# Designing a nanobody against 5-carboxymethyl-2-hydroxymuconate Delta-isomerase

The target is 5-carboxymethyl-2-hydroxymuconate Delta-isomerase from Gammaproteobacteria.

Target sequence: MPHCVIEYARSLADKCDLSELLRRVHQAAFDSGLFGLEDIKTRALAVDHYLTGSGHAEFVHINLKILSGRSAEQKQQLSQRVLGAAVSFLGDLIASCSVEVSDMDRASYAKKVS

Starting nanobody (VHH): QVQLQESGGGLVQAGGSLRLSCVASGRSISEDIVVWFRQAPGKERKFVAAILNIFLWYAESVKGRFTISRDNAKNTVHLQMNSLKPEDTAVYYCHSLDIQTGRQYWGKGTQVTVSS

Predicted structure:
Amino acid sequence: MPHCVIEYARSLADKCDLSELLRRVHQAAFDSGLFGLEDIKTRALAVDHYLTGSGHAEFVHINLKILSGRSAEQKQQLSQRVLGAAVSFLGDLIASCSVEVSDMDRASYAKKVS
Amino acid sequence: QVQLQESGGGLVQAGGSLRLSCVASGRSISEDIVVWFRQAPGKERKFVAAILNIFLWYAESVKGRFTISRDNAKNTVHLQMNSLKPEDTAVYYCHSLDIQTGRQYWGKGTQVTVSS
Repeated sequence: MPHCVIEYARSLADKCDLSELLRRVHQAAFDSGLFGLEDIKTRALAVDHYLTGSGHAEFVHINLKILSGRSAEQKQQLSQRVLGAAVSFLGDLIASCSVEVSDMDRASYAKKVS
Repeated sequence: QVQLQESGGGLVQAGGSLRLSCVASGRSISEDIVVWFRQAPGKERKFVAAILNIFLWYAESVKGRFTISRDNAKNTVHLQMNSLKPEDTAVYYCHSLDIQTGRQYWGKGTQVTVSS
């Protein structure tokens, strides 16, 4: 069950349509072929208090939390696809954009499906 | 020293074609995300197209008319621009992002002017 969590500098909301960023990240995760569309949960969290290096440049960080078992190559292609989708939308609005893929432990992951 | 150099701009009539090139020196850009941006006079810089490995992205306004491609042997990224319109008139910039380190590199731009 992939959880795509987007953290963004709050001021970015005044400069672009964050709903479109969410849609692009969501679509990129689906286009990877690793997940069913109905399993993908994508959300964005504003960050009010942050530092970026020696300053306060705007950033976006995307954590793709996925169930363990994918290969290193599958994870790399997933992170690259999501990074490209985000950068193609954000352009030069931000100082940095990063994507990581985190494995969730299958044995301890629990969910309710209706 | 890492440098990006754009070329291939110029004056062209509407409906014509141009091919832009972005040649890198000082490091390989084969693993970078490479982006073409454009900036019309008095306007903000806007995304045009990007390439990362096998993945391609296009602005809606250029889909079907522009094609981005990479020639790793020449450390070069191209933008083939077909069916050009006056609204495509801008300075086109090549931008390369090292996705491992986050370092960014910019070219100085090449002018594209499309006359009616």

Every structure and every change in binding described here is a computed prediction, and none is a measurement.

## 1. V34→T + L52→I + W57→F

The first design combines V34→T in CDR1 with L52→I and W57→F in CDR2 (numbered sequentially along the chain), and is predicted to strengthen binding greatly. The starting nanobody cannot be placed reliably on the target, whereas this one can. Its I52 rests against target Q80, and its F57 ring covers a helical patch formed by target R81, G84, A85 and S88. Binder T34 makes no lasting contact.

The substitutions arrive together, so this comparison cannot divide the credit. All three are carried forward, and this design becomes the reference, the best so far, against which the next is judged.

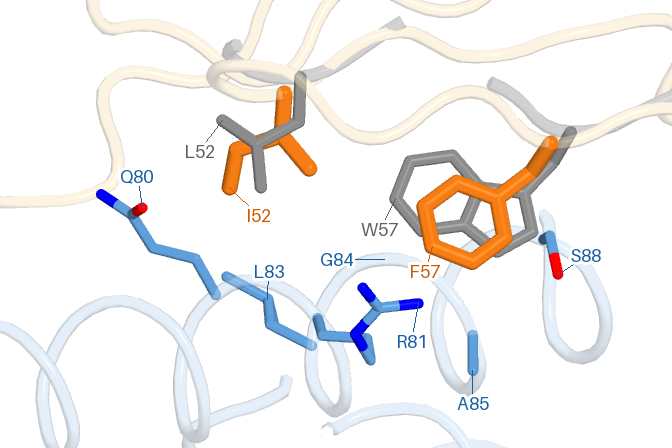
W57→F and L52→I near target Q80, R81, L83, G84, A85 and S88, with old side chains in gray, new ones in orange and target residues in blue. These views use one predicted model apiece and draw its polar contacts as dashes; the text goes by what most predictions agree on, which may be fewer bonds.

## 2. F55→L

With F55→L in CDR2, the design ranks far worse than the reference. The F55 ring lies against target Q77, Q80 and R81, but with leucine the nanobody has no dependable placement. Although these target residues have polar tips, their methylene groups offer a surface for packing. Leucine is hydrophobic too, so the loss suggests that the size or flatness of the ring matters. F55 stays.

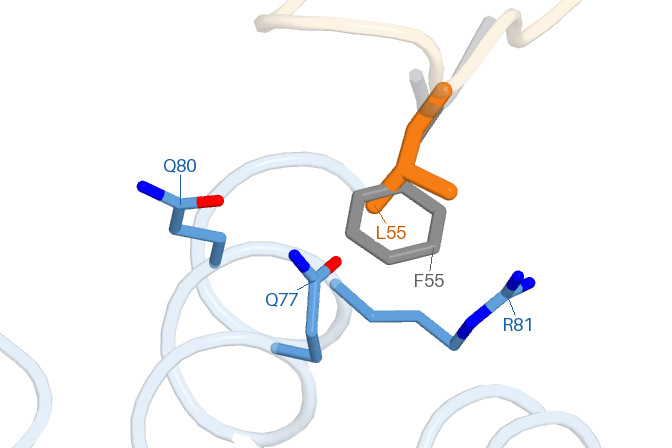
F55→L beside target Q77, Q80 and R81.

## 3. F55→G + F57→E + I99→K

F55→G + F57→E + I99→K is predicted to weaken binding severely. In the reference, F55 and F57 cover the target helix from Q77 to S88, while I99 in CDR3 meets target L83. The variant has no well-defined binding mode. Removing one hydrophobic side chain and replacing the others with charges plausibly destroys this packing, though no single substitution can be blamed. None is kept.

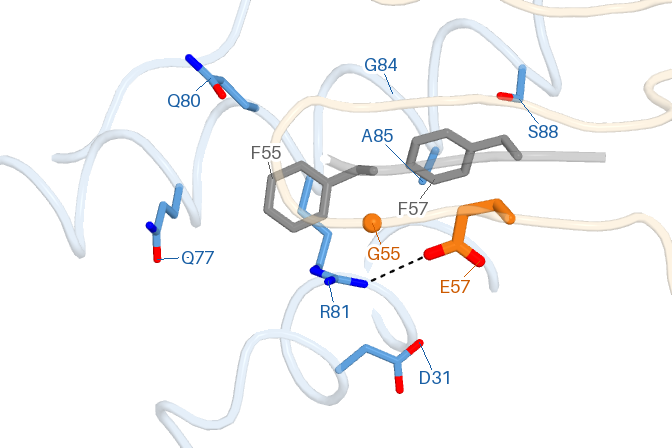
F57→E and F55→G with target residues including Q77, Q80, R81, G84, A85 and S88.

## 4. F57→W

F57→W, a return to the starting residue, ranks worse. Tryptophan touches the same target residues as phenylalanine, R81, G84, A85 and S88, so the contacts alone do not explain the loss. The larger ring may simply fit less well.

This reversal isolates part of design 1. Phenylalanine contributes to the predicted gain and is retained, but the complex still forms in the model with tryptophan, so one or both of the other substitutions also matter.

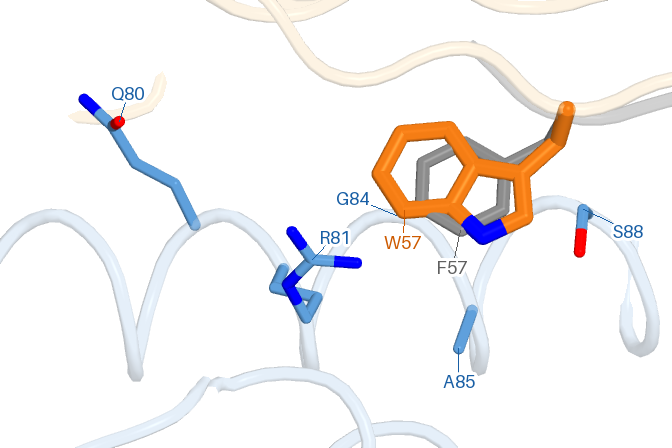
F57→W against target Q80, R81, G84, A85 and S88.

## 5. F57→Y

Adding a hydroxyl through F57→Y is predicted to be harmful. Tyrosine still covers target G84, A85 and S88, and it forms a hydrogen bond to the backbone of R81, a residue that phenylalanine packs against. A new hydrogen bond need not be a net gain: here it may fail to repay the cost of stripping water from the hydroxyl or shifting the ring. The reference is unchanged.

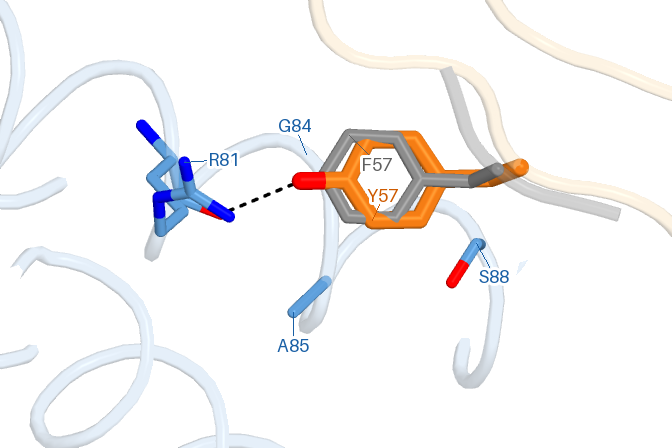
F57→Y beside target R81, G84, A85 and S88.

## 6. I33→Q + F57→S + I99→F

The combination I33→Q + F57→S + I99→F ranks far worse and is dropped. Beforehand, I33 in CDR1 touches target V87, F57 covers the patch around target G84, and I99 meets target L83. Afterwards no reliable complex emerges. Two hydrophobic side chains become polar while another grows bulkier, and any of these changes could be responsible.

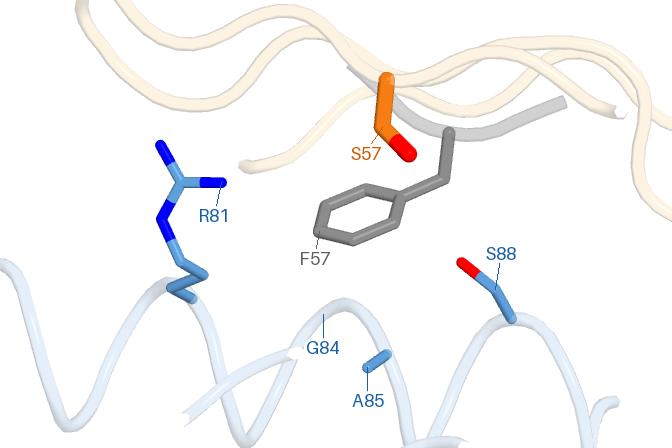
F57→S with target R81, G84, A85 and S88.

## 7. Q104→A

Q104→A in CDR3 is predicted to be harmless, ranking about level with the reference. Glutamine forms a hydrogen bond to the backbone of target A95, whereas alanine has no consistent partner. The contact between binder F57 and target R81 also disappears. The hydrogen bond therefore seems to add little, perhaps because water can satisfy the same groups. With no gain from alanine, Q104 remains.

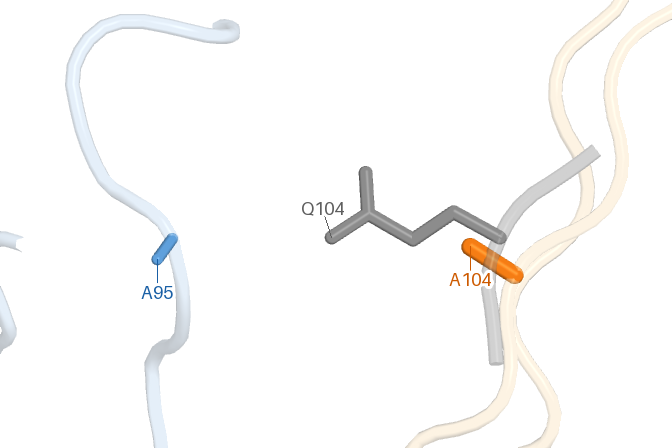
Q104→A near target A95.

## 8. I52→V

Shortening a side chain by one carbon, I52→V is predicted to weaken binding sharply. Isoleucine reaches target Q80, while the valine design cannot be positioned with confidence. Both residues are hydrophobic and branched at the beta carbon, which points to reach or volume as the likely difference. The reference keeps I52.

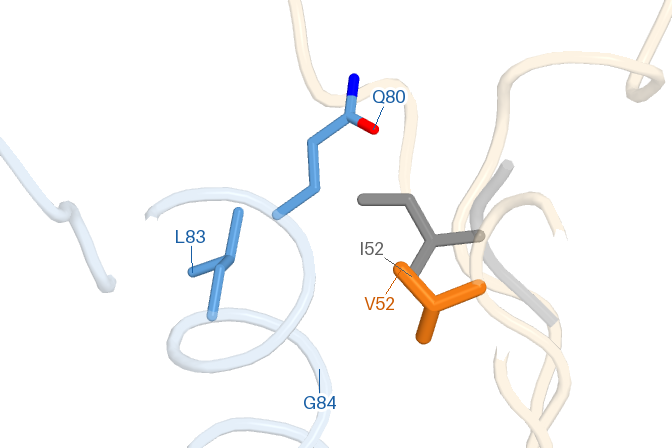
I52→V with target Q80, L83 and G84.

## 9. R103→P

The CDR3 substitution R103→P is predicted to be helpful. Neither arginine nor proline makes a persistent contact with the target, so direct contacts do not account for the gain. Proline restricts the backbone and might hold the loop in a useful shape, or losing the positive charge might help, but both ideas are conjecture. This design becomes the reference.

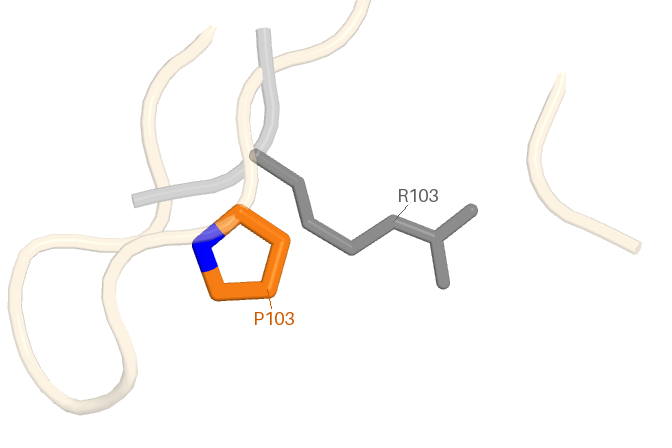
R103→P, with no target residue close enough to be drawn.

## 10. I33→L

With I33→L in CDR1, the design ranks far better. Isoleucine touches only target V87, whereas leucine keeps that contact and extends to L83 and G84. The two side chains are isomers, so the difference is one of shape. Moving the branch farther from the backbone appears to let leucine fill this nonpolar part of the helix surface more fully. L33 joins P103 and the substitutions of design 1 in the new reference.

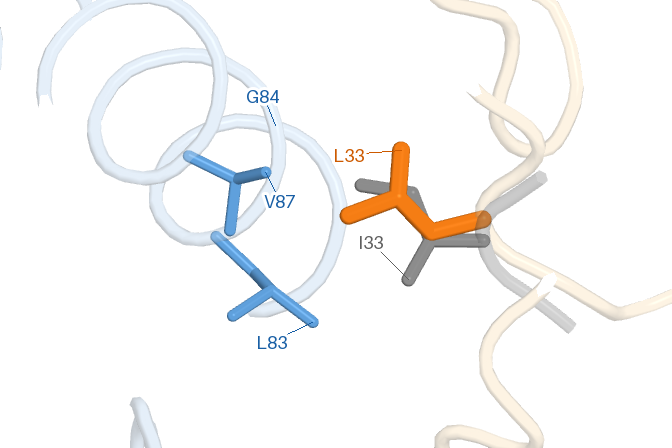
I33→L against target L83, G84 and V87.

## 11. F55→L

F55→L, now made alongside L33 and P103, again ranks far worse. This time the complex is defined well enough to inspect. Leucine retains contact with target Q80 and R81 but loses Q77, and a new contact between binder W106 and target D92 does not compensate. This supports the inference from design 2 that the ring spans a surface leucine cannot cover. F55 is retained.

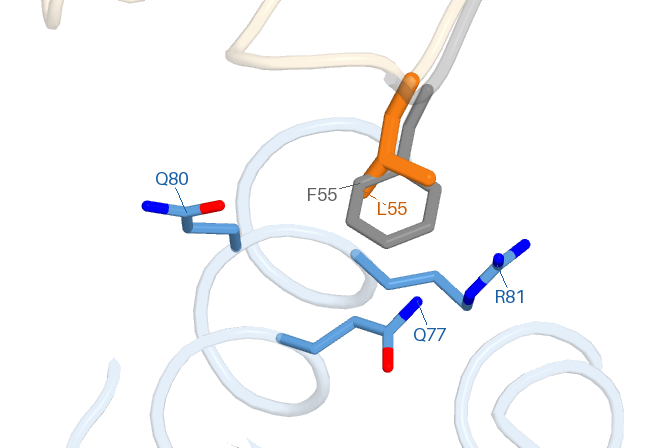
F55→L alongside target Q77, Q80 and R81.

## 12. F57→I

F57→I is predicted to be very harmful. Phenylalanine lies across target R81, G84, A85 and S88, but with isoleucine the position of the nanobody becomes uncertain. Glycine, alanine and serine are small and can leave a shallow, open face on a helix. A flat ring probably suits that face better than a branched aliphatic chain does. The reference stands.

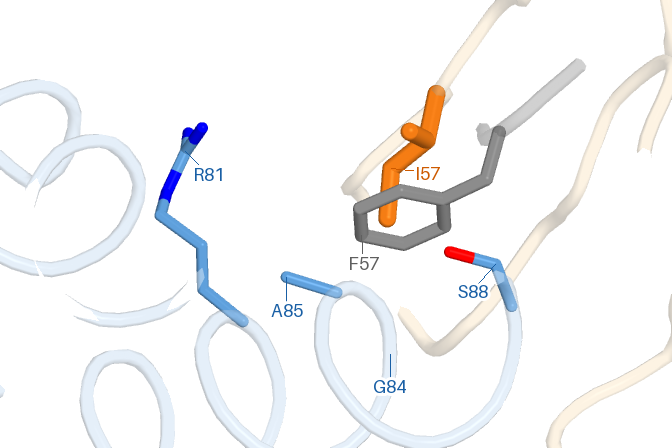
F57→I near target R81, G84, A85 and S88.

## 13. F57→T

The design carrying F57→T ranks far worse and is set aside. The ring's contacts around target G84 and A85 give way to a model with no settled interface. Threonine is branched like isoleucine but shorter and partly polar, so it presumably offers too little surface to cover the patch.

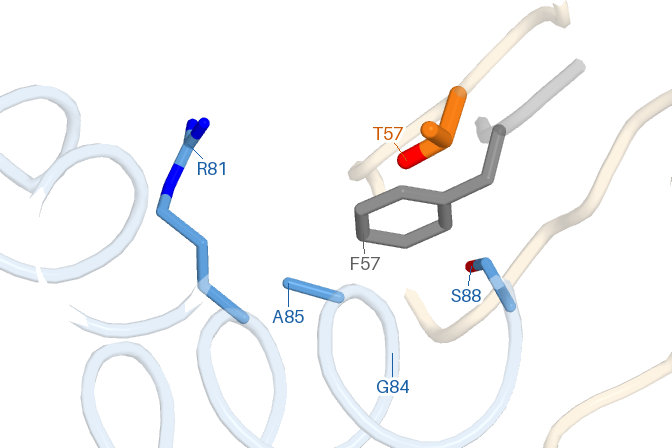
F57→T beside target R81, G84, A85 and S88.

## 14. F57→S

On its own, F57→S is predicted to weaken binding greatly. Serine removes the ring that stretches from target R81 to S88, and no trustworthy arrangement of the two proteins remains. This substitution may have been enough to cause the loss in design 6, although the background differs and the individual effects of I33→Q and I99→F remain unknown. F57 stays.

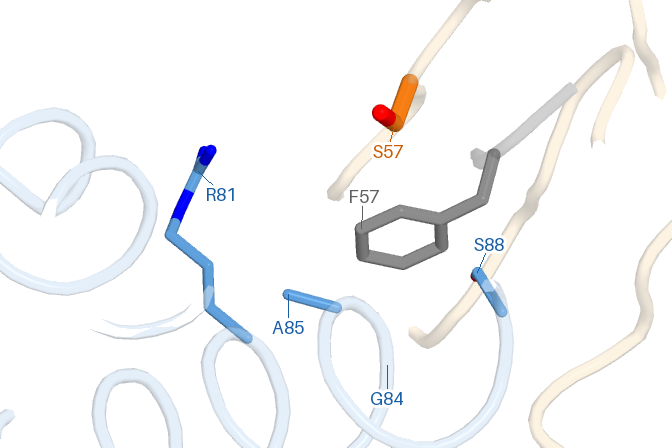
F57→S next to target R81, G84, A85 and S88.

## 15. N53→Y + F55→Q + F57→N

Together, the CDR2 substitutions N53→Y + F55→Q + F57→N rank far worse. In the reference, N53 both touches and hydrogen-bonds to target Q80, while F55 and F57 lie along the same helix. The variant finds no convincing binding position. Exchanging both rings for amides is a likely cause, given the single substitutions at those sites, but the effect of N53→Y cannot be separated out. None is carried forward.

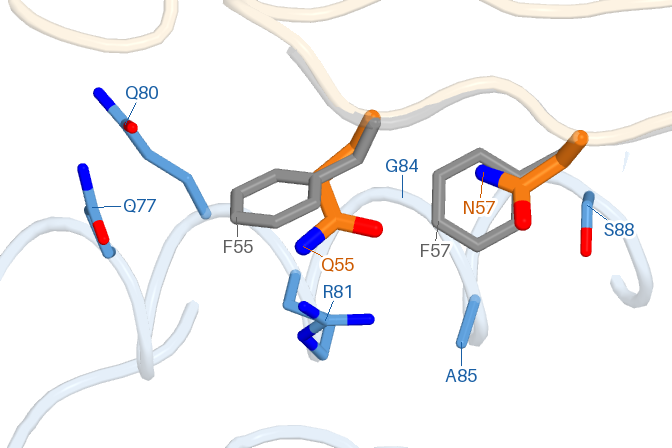
F57→N and F55→Q, laid onto the earlier design's pose, with target Q77, Q80, R81, G84, A85 and S88.

## 16. I99→R

In CDR3, I99→R is predicted to be strongly harmful. In the current reference, isoleucine sits against target Q80 and L83. Arginine only grazes those residues and target Q76. A compact hydrophobic side chain seems to suit the target's leucine better than a long, flexible one whose charge finds no acidic partner among these contacts. I99 is kept.

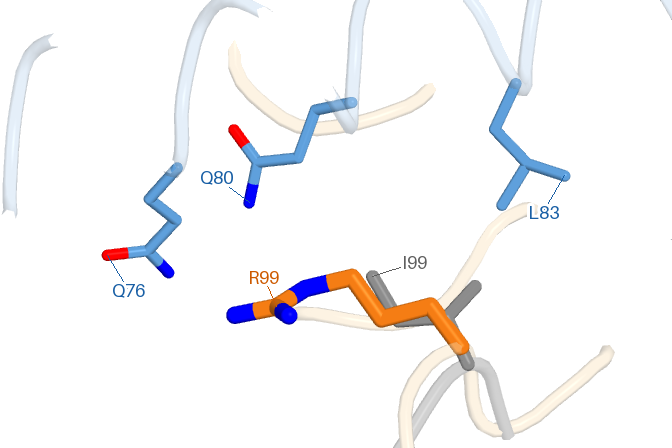
I99→R with target Q76, Q80 and L83.

## 17. F57→L

F57→L ranks far worse than the reference. Where phenylalanine covers target R81, G84, A85 and S88, leucine leaves the complex unresolved. Since leucine has no beta branch, that feature is unlikely to be the whole problem with isoleucine and threonine. The simpler inference is that this site needs an aromatic ring, and F57 remains.

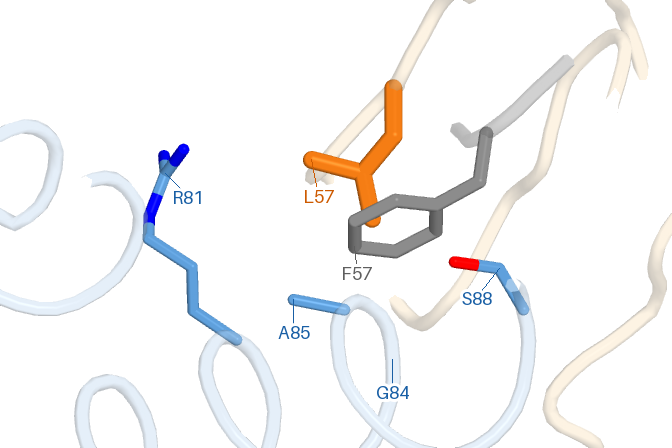
F57→L against target R81, G84, A85 and S88.

## 18. F55→Y

F55→Y is predicted to weaken binding. Tyrosine keeps the contact with target R81 but loses those that phenylalanine makes with Q77 and Q80. Accommodating the hydroxyl may displace the ring. The penalty is milder than for leucine, consistent with a preference for an aromatic side chain here, but the reference keeps phenylalanine.

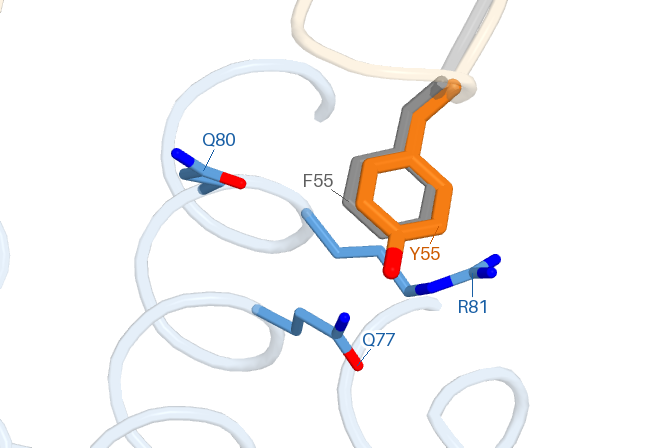
F55→Y beside target Q77, Q80 and R81.

## 19. L33→R

With L33→R in CDR1, the design ranks far worse. Leucine nestles against target L83, G84 and V87, whereas the arginine variant has no reliable position on the target. That nonpolar patch offers nothing to balance a charge, and the longer side chain may also crowd it. L33 is retained.

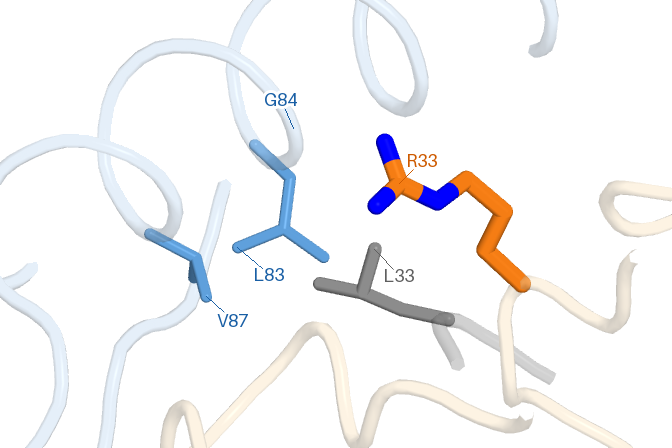
L33→R near target L83, G84 and V87.

## What the predictions favor

The best design overall is design 10, which carries I33→L + V34→T + L52→I + W57→F + R103→P. It ranks far better than the starting nanobody, and its interface is predicted with confidence.

Final sequence: QVQLQESGGGLVQAGGSLRLSCVASGRSISEDLTVWFRQAPGKERKFVAAIINIFLFYAESVKGRFTISRDNAKNTVHLQMNSLKPEDTAVYYCHSLDIQTGPQYWGKGTQVTVSS

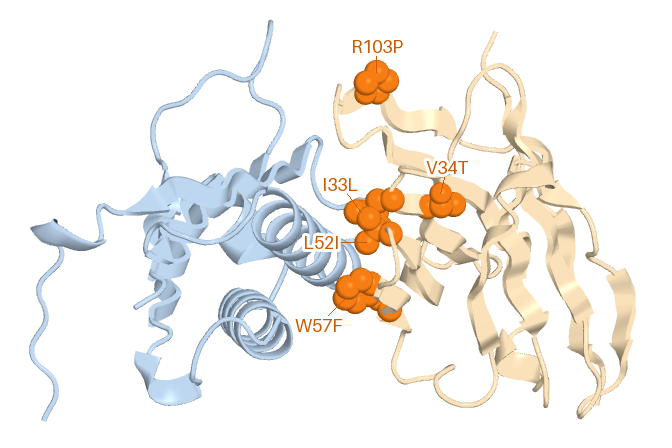
The whole final complex, with the target in pale blue, the binder in pale orange and the side chains that differ from the start as orange spheres.

The predictions favor a binder that covers the target helix from Q77 to S88 with closely fitting hydrophobic side chains. Phenylalanine is the best residue tried at binder position 55, against target Q77, Q80 and R81, and at position 57, over target R81, G84, A85 and S88. Aliphatic residues complete the surface: leucine at 33 for target L83, G84 and V87, isoleucine at 52 for Q80, and isoleucine at 99 for Q80 and L83. Proline at binder position 103 is favored without any steady contact.

Around this core, binder N53 hydrogen-bonds to target Q80. In the binder's framework, F37 meets target G91 and D92, F47 meets target S88, and R45 forms a salt bridge with target D92. None of these binder residues is varied alone, nor is T34, so their individual worth is unknown. The hydrogen bond from binder Q104 to target A95 appears dispensable.

The predictions argue against arginine at 33 or 99, shortening I52 to valine, and giving up either aromatic ring at 55 or 57. Even tyrosine at either ring position, or tryptophan at 57, ranks worse. On this target, predicted binding depends on the shape of each side chain as well as on its hydrophobicity.